# A helical minibinder on the dimerisation domain of a halobacterial oxidoreductase

The surface covered by this binder consisted mainly of β-strands, offering small nonpolar side chains, serines and threonines. Charged residues lay among and around them, and a loop between two strands carried a phenylalanine. It belonged to the dimerisation domain of a pyridine nucleotide-disulphide oxidoreductase from Halobacteria, and the binder was a helical protein of 76 residues.

Target sequence: MTGESVHVPLALTANRHGRAVGQTVSGRPTEGGGVAGTAAVKAFDVEAARTGVLDHDDARAAGFDPVRKTVTAKSRAGYYPDGSDITITLTADRDSGRVLGGSLVSEYGEGAVHRSHALVGALMEETTVLELENYDLAYAPPFNTTWDPVLVAAKVLGGQLR

Starting binder: DRRFRRFLRRFFREYDEEMRGFADMFAILYDSFDGDLEAAAETILSFLRKYFEKRDDKEILREIEEFLREAYEEVQ

The predicted pose of the binder on its target:
């Protein structure tokens, strides 16, 4: 609990010591087939997930030139009741467009964690934002917008690379 | 520094697993926003305010907001 047990700065510091992940996550799967740096968390009625390389210093250490974009979109079609916001941040390499990592946050049960799996797949296949924006992700009004927030983020970030 | 460490010690002793989850969530957003603590805090607070307003449980929200403010001061 103290500076010795848990820090907000400790989480940031541990990320730098424990994660040369640009070398591991972006370029190859971990042993056992997972993507290093993947995690999910719930606090109160909020869920969040992360995967890959988020910190730009880590991305640069791995030889990338990181750029990022954050968008907020809806969890369901706009006319469907009880939709809520999903905020996604996507990080990519400027030169190649390669997806390096991302995070999502939503209300609990509104799909941030499960949508992160598309990013995990993209990382394992070394996918670019241009390829990711064309993923054929499932759509039906109670479960998604026509353009999944992941696709929206990929499209916006891809447009900035041009 | 010593005050922030005492604050964290109290914070995690006095709060349950939910607040530990909150701290992890904040760290995820902090990394996503490349160290922009204000953006990370604003994002997570936008979700938490909606939650606590519905439940009329403003005391916990105030403590979370105070935690984020103190974390901001420590990083500066």

All structures were computed, and each effect described here rests on a prediction model's assessment of the interface, not on measurement.

At the start, the binder's second helix ran across the strands from target F44 toward target L54 and R68. Its third helix lay over target V46, T87 and V105, and its fourth also reached F44. Each mutant carried one swap in the binder and was compared with the baseline, the best design up to that point.

## 1. K54R

K54R, in helix 3, left predicted binding about the same. The lysine had made no lasting contact with the target, whereas the arginine formed a salt bridge with target D45. Exposed ion pairs compete with water and often yield little, which may explain the result. The swap was not kept.

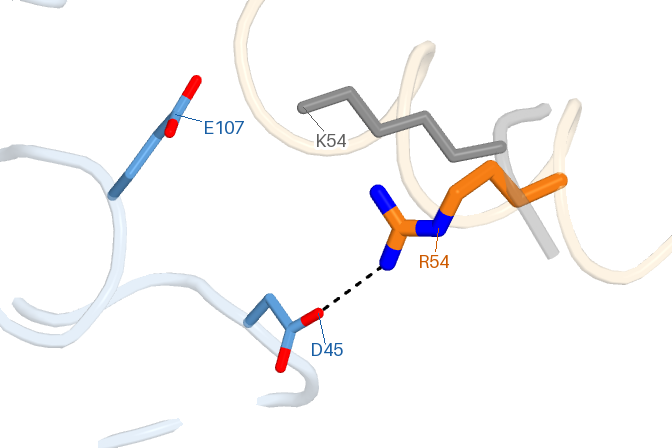
Binder swap K54R beside target D45 and E107, with the old side chain in gray, the new one in orange and target residues in blue. Throughout, dashed lines are the polar contacts of just the one model drawn; only those that persist from model to model count as bonds in the text.

## 2. M25N

The M25N mutant, altered in helix 2, ranked far lower. Methionine had lain across target V41, K42, A43, V46, E47 and A48, on the strands flanking the F44 loop. With asparagine, the binder could not be placed reliably. A short polar amide was probably a poor substitute for a flexible hydrophobic chain covering this patch, and M25 stayed.

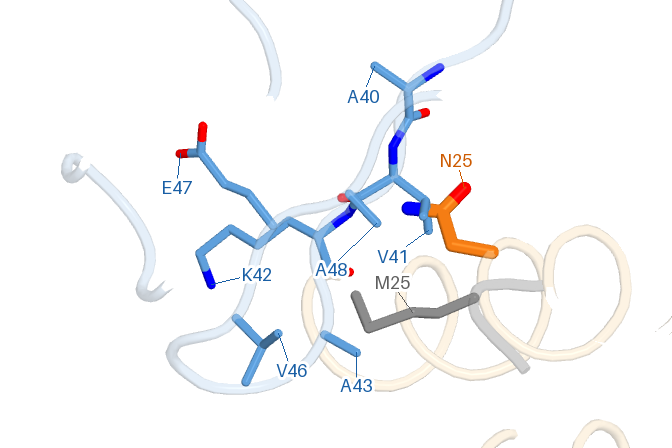
M25N laid onto the baseline's pose, with target V41, K42, A43, V46, E47 and A48.

## 3. F26W

Predicted binding was weaker with F26W in helix 2, so the swap was dropped. Neither ring touched the target consistently, and the only new contact was between binder D24 and target V41. The contacts did not explain the decline, although the larger indole may have disturbed the binder's own packing.

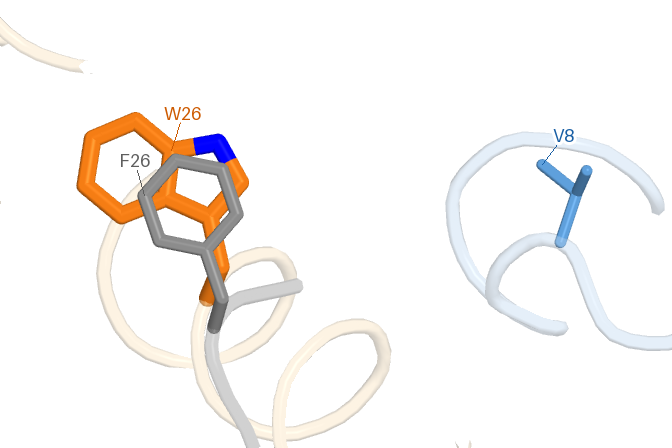
F26W shown with target V8.

## 4. F47N

F47N, in helix 3, ranked level with the baseline and was not adopted. Phenylalanine had rested against target V46, D85, T87, V105 and S106, of which asparagine retained only V46. Elsewhere, binder R55 paired with target D45, and binder F22 gained contact with target F44 as binder F52 lost it. Either the phenyl ring had contributed little, or these adjustments offset its removal.

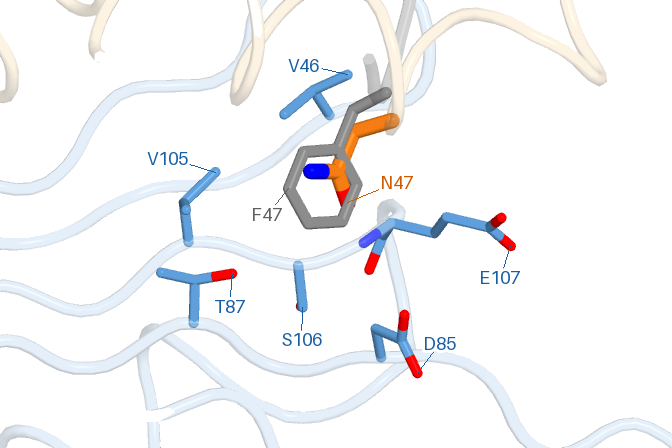
F47N among target V46, D85, T87, V105 and S106.

## 5. F22W

With F22W in helix 2, predicted binding became much weaker. The phenylalanine had only grazed target A43 and F44, yet the tryptophan mutant had no dependable position on the target. Light contact need not mean spare room, and the indole may have been too bulky to fit beside the loop. The baseline retained F22.

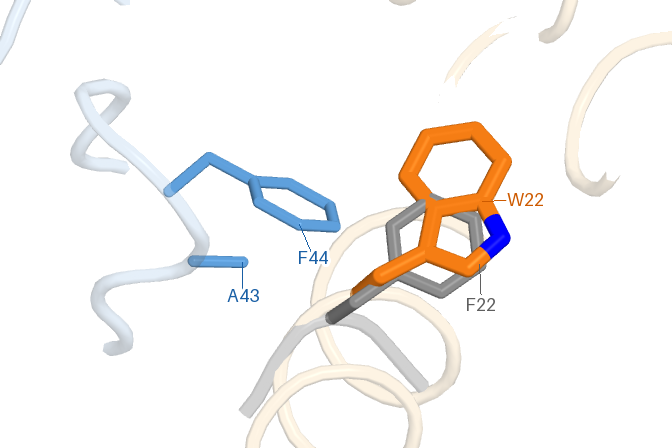
F22W next to target A43 and F44.

## 6. F47M

The helix 3 swap F47M made no appreciable difference to the ranking. Methionine kept the ring's contacts with target V46, D85, V105 and S106, and exchanged T87 for I86. Binder L29 settled against target V105, while binder F22 replaced F52 at target F44. The site apparently accepted a flexible nonpolar chain as readily as a phenyl ring, and the baseline stood.

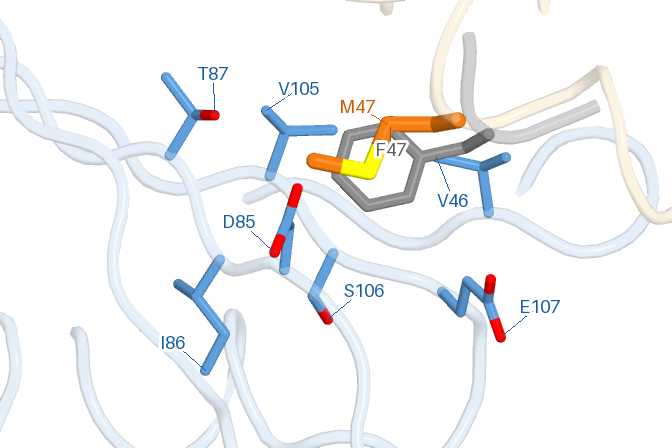
F47M with target V46, D85, I86, T87, V105 and S106.

## 7. S32Y

S32Y, near the end of helix 2, ranked far below the baseline and was discarded. Serine had sat against target T89 and hydrogen-bonded to target S103, but the mutant's placement was uncertain. Tyrosine also bears a hydroxyl, though at the far end of a large ring that probably could not fit at this close approach.

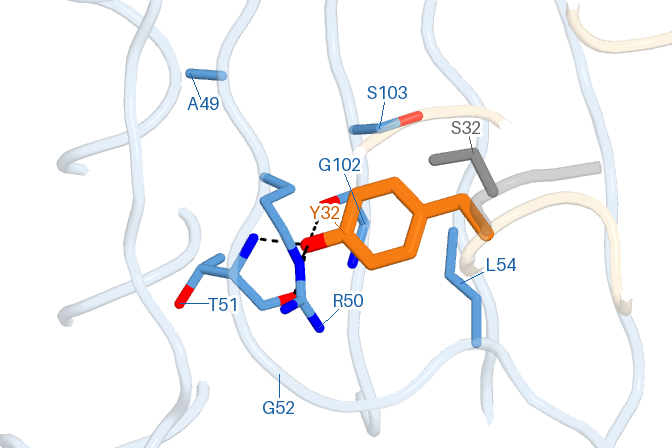
S32Y near target R50, T51, G52, L54 and S103.

## 8. S32N

Predicted binding was weaker for S32N. Asparagine preserved the contacts with target T89 and S103, and the backbone hydrogen bonding to target R68 passed from binder F33 to binder D31 and N32. However, binder D34 lost its hydrogen bond to the backbone of target H56, and binder T43 left target T87. Even modest extra bulk seemed to unsettle the neighbouring contacts, and serine remained.

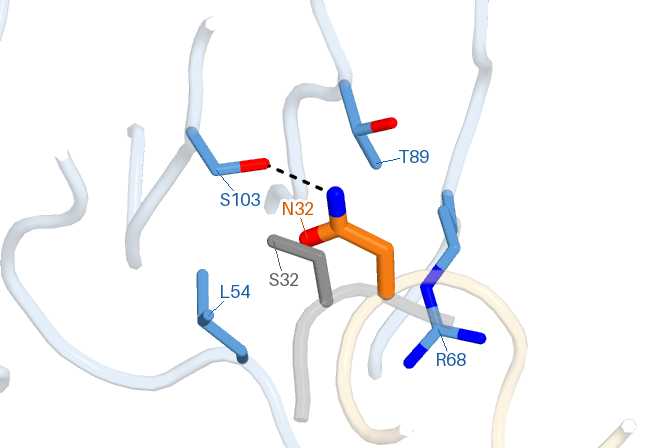
S32N with target L54, R68, T89 and S103.

## 9. F47Y

The F47Y mutant ranked higher and became the baseline. Tyrosine kept the ring's packing against target V46, D85, T87, V105 and S106. It added hydrogen bonds to the target backbone at D85, T87 and V105, and to the T87 side chain.

Binder F22 again replaced F52 at target F44, but that had also happened with asparagine and methionine, without benefit. The likelier source of the gain was the hydroxyl, held by a rigid ring within reach of polar groups on the strands.

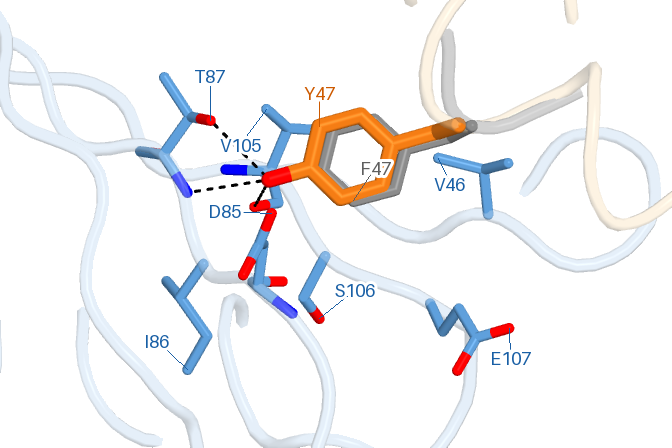
F47Y amid target V46, D85, T87, V105 and S106.

## 10. L29W

Added to the Y47 baseline, L29W in helix 2 left the ranking essentially unchanged. Leucine had only brushed target V105, while tryptophan spread over target T87, I88, T89, S103, L104 and V105. Among several other changes, binder Y47 lost its hydrogen bond to the V105 backbone and binder F22 left target F44. Such losses may have cancelled the broader packing, and the swap was set aside.

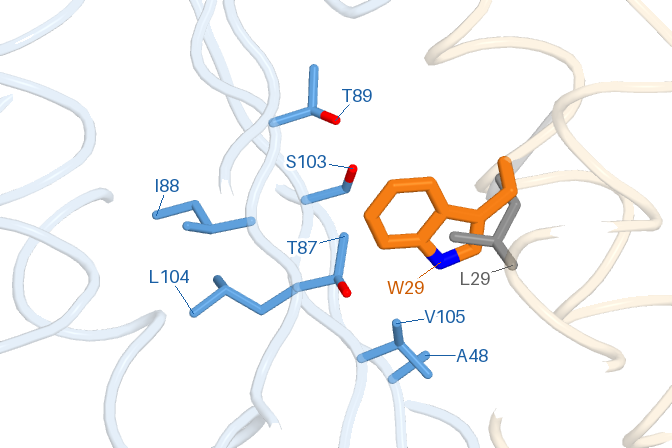
L29W with target T87, I88, T89, S103, L104 and V105.

## 11. S32D

S32D made predicted binding much weaker and was rejected. Aspartate kept the hydrogen bond to target S103, lay against target L54, T89 and S103, and bonded through its backbone to target R68. Yet binder D31, F33 and D34 lost contacts with target L54, T70 and H56, respectively. All three replacements for serine were larger and ranked lower, suggesting a cramped site, where partly burying a charge could have added to the cost.

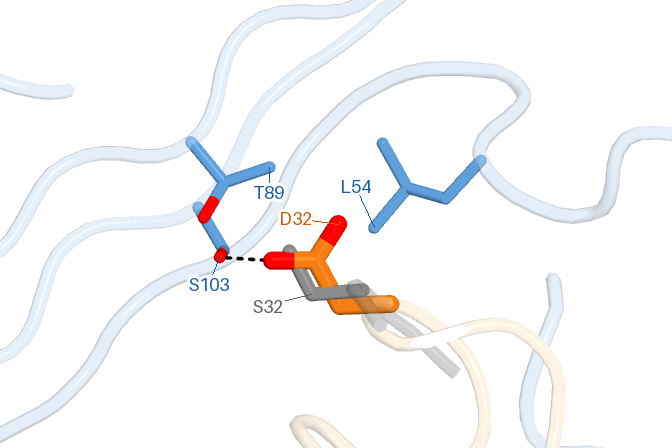
S32D beside target L54, T89 and S103.

## 12. D24F

The helix 2 mutant D24F ranked on a par with the baseline. Aspartate had skimmed target A11 and V41, whereas phenylalanine met target P9, Q23, A39 and V41. The binder shifted, its F52 replacing F22 at target F44 and its D31 losing a salt bridge to target R50. New packing appeared to have been traded for old, and D24 was retained.

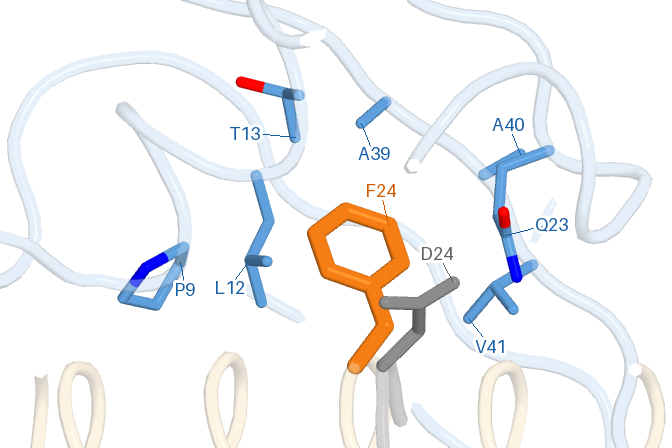
D24F with target P9, Q23, A39 and V41.

## 13. E18Q

Predicted binding held steady with E18Q in helix 2. Glutamine leaned on target F44 as glutamate had, and no other contact changed. Since the two side chains have nearly the same shape, the negative charge seemed dispensable. The swap was not carried forward.

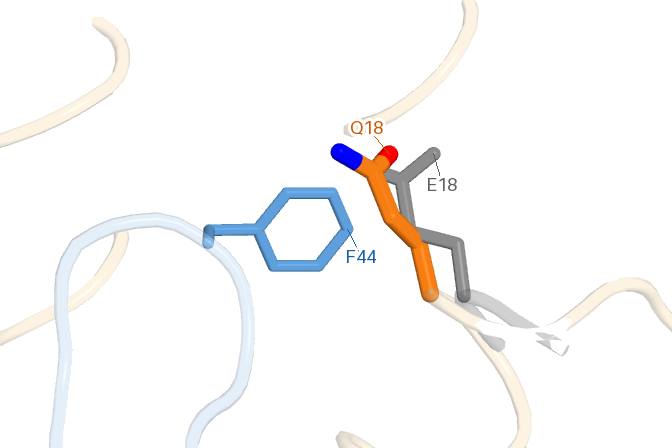
E18Q alongside target F44.

## 14. D24R

D24R ranked neither higher nor lower, leaving the baseline in place. Arginine made firmer contact with target V41 than aspartate had. The binder moved, gaining a hydrogen bond from its D34 to target H56 and losing the contact between its F22 and target F44. With acidic, aromatic and basic residues faring alike, binder position 24 looked permissive.

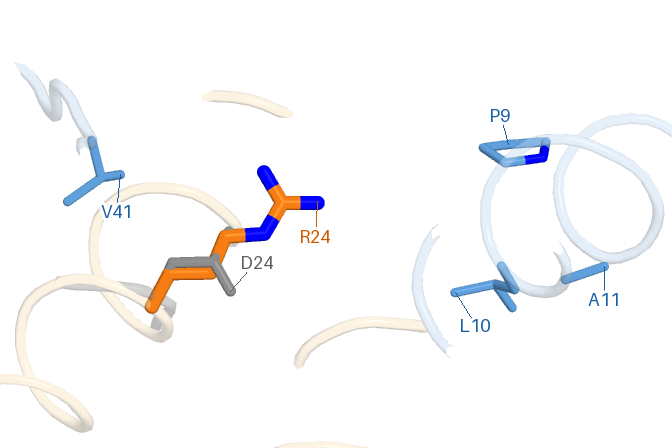
D24R near target P9, L10, A11 and V41.

## 15. R9M

In helix 1, R9M had little effect on predicted binding and was not kept. Arginine had lacked a regular partner in the baseline, while methionine reached target L12. Binder S32 also gained contact with target T89, and binder F52 replaced F22 at target F44. The small hydrophobic contact at L12 was perhaps too peripheral to matter.

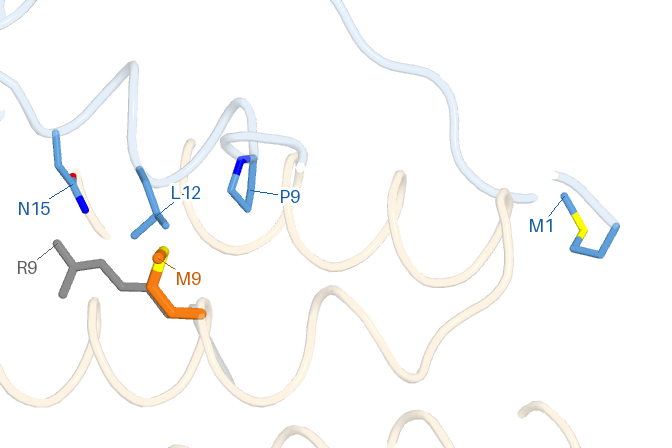
R9M with target M1, P9, L12 and N15.

## 16. E18W

The E18W mutant ranked lower, and glutamate stayed. Tryptophan still lay against target F44, and binder F52 joined it there, but the binder shifted on the target. Because glutamine had been tolerated, bulk was a more plausible cause than loss of charge. Offering F44 another aromatic neighbour brought no advantage here.

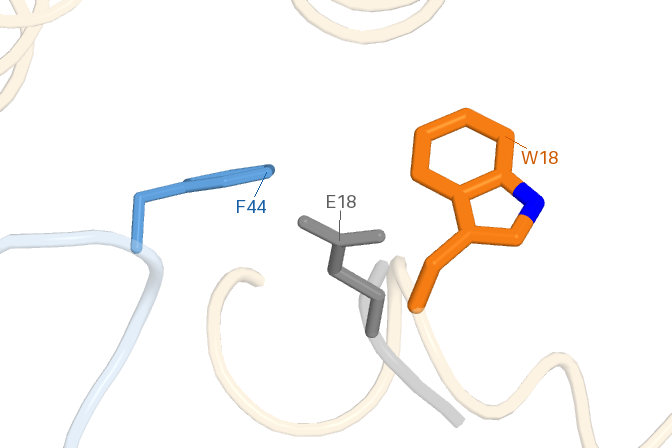
E18W next to target F44.

## 17. R9W

R9W left the ranking where it was and was passed over. In place of an arginine with no persistent contact, the tryptophan only glanced off target H7. As with methionine, a hydrophobic side chain at this point of helix 1 probably found too little surface to bury.

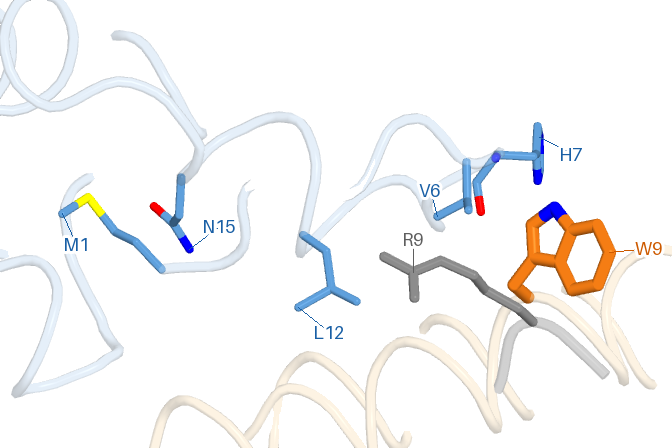
R9W with target V6, H7, L12 and N15.

## 18. L48A

Predicted binding was stronger with L48A in helix 3, and the swap joined F47Y in the baseline. Leucine had pressed against target F44 and V46, which alanine scarcely reached. Elsewhere, binder R5 gained salt bridges to target D55 and D58, and the backbone hydrogen bond to target R68 passed from binder F33 to S32. Binder D31 lost its salt bridge to target R50, and binder D34 its hydrogen bond to the target H56 backbone.

Removing bulk may have let the helices seat more comfortably around the target loop, though the contacts alone did not establish the cause.

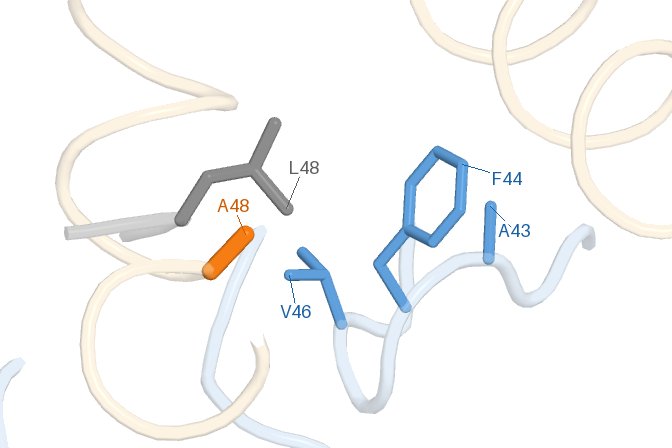
L48A beside target A43, F44 and V46.

## 19. K50R

K50R, in helix 3, ranked about the same as the new baseline and was not adopted. Arginine preserved the salt bridge to target E107 but not the lysine's packing against it. The binder shifted, and its R5 lost the bridges to target D55 and D58. That this cost so little suggested that those bridges were not the whole explanation for the gain from L48A.

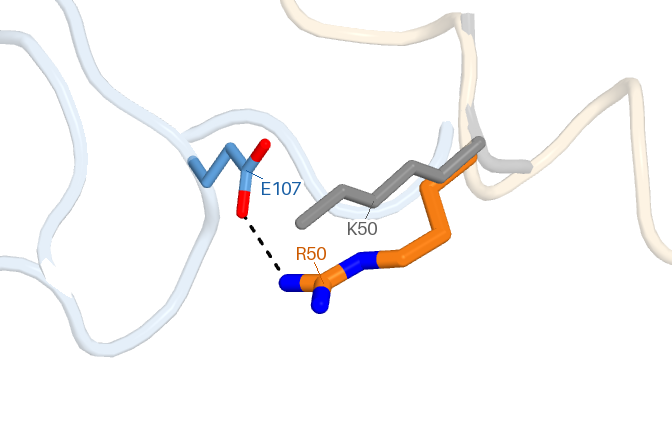
Binder swap K50R with target E107.

## The resulting design and the target's preferences

The best design carried F47Y and L48A. It ranked far higher than the starting binder, and its interface was predicted with confidence.

Final binder: DRRFRRFLRRFFREYDEEMRGFADMFAILYDSFDGDLEAAAETILSYARKYFEKRDDKEILREIEEFLREAYEEVQ

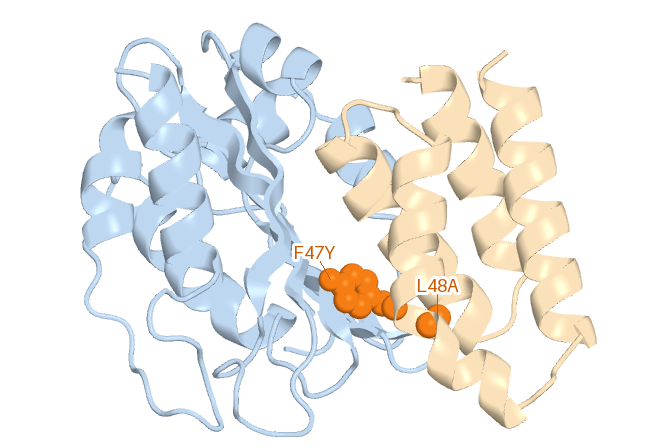
The whole final complex, with the target in pale blue, the binder in pale orange and the side chains from F47Y and L48A as orange spheres.

The predictions favored an interface carried by helices 2 and 3. At binder position 25 they preferred hydrophobic methionine to a short amide, covering the target strands from V41 to A48. At position 32 they preferred a small serine bonded to target S103. At position 47 they rewarded tyrosine, which combined ring packing with hydrogen bonds to target T87.

Target F44 was surrounded by binder E18, M19, F22, Y51, F52, I60 and I64, most of which were never varied. In this largely hydrophobic enclosure the predictions favored restraint in size: alanine at 48, phenylalanine at 22, and glutamate or glutamine at 18.

The binder changes to avoid, by these predictions, were tryptophan at 18, 22 or 26, asparagine at 25, and larger or acidic residues at 32. Extra contacts from positions 9, 24, 29 and 54 left the ranking unchanged, suggesting that fit at the central sites mattered more than the amount of surface touched.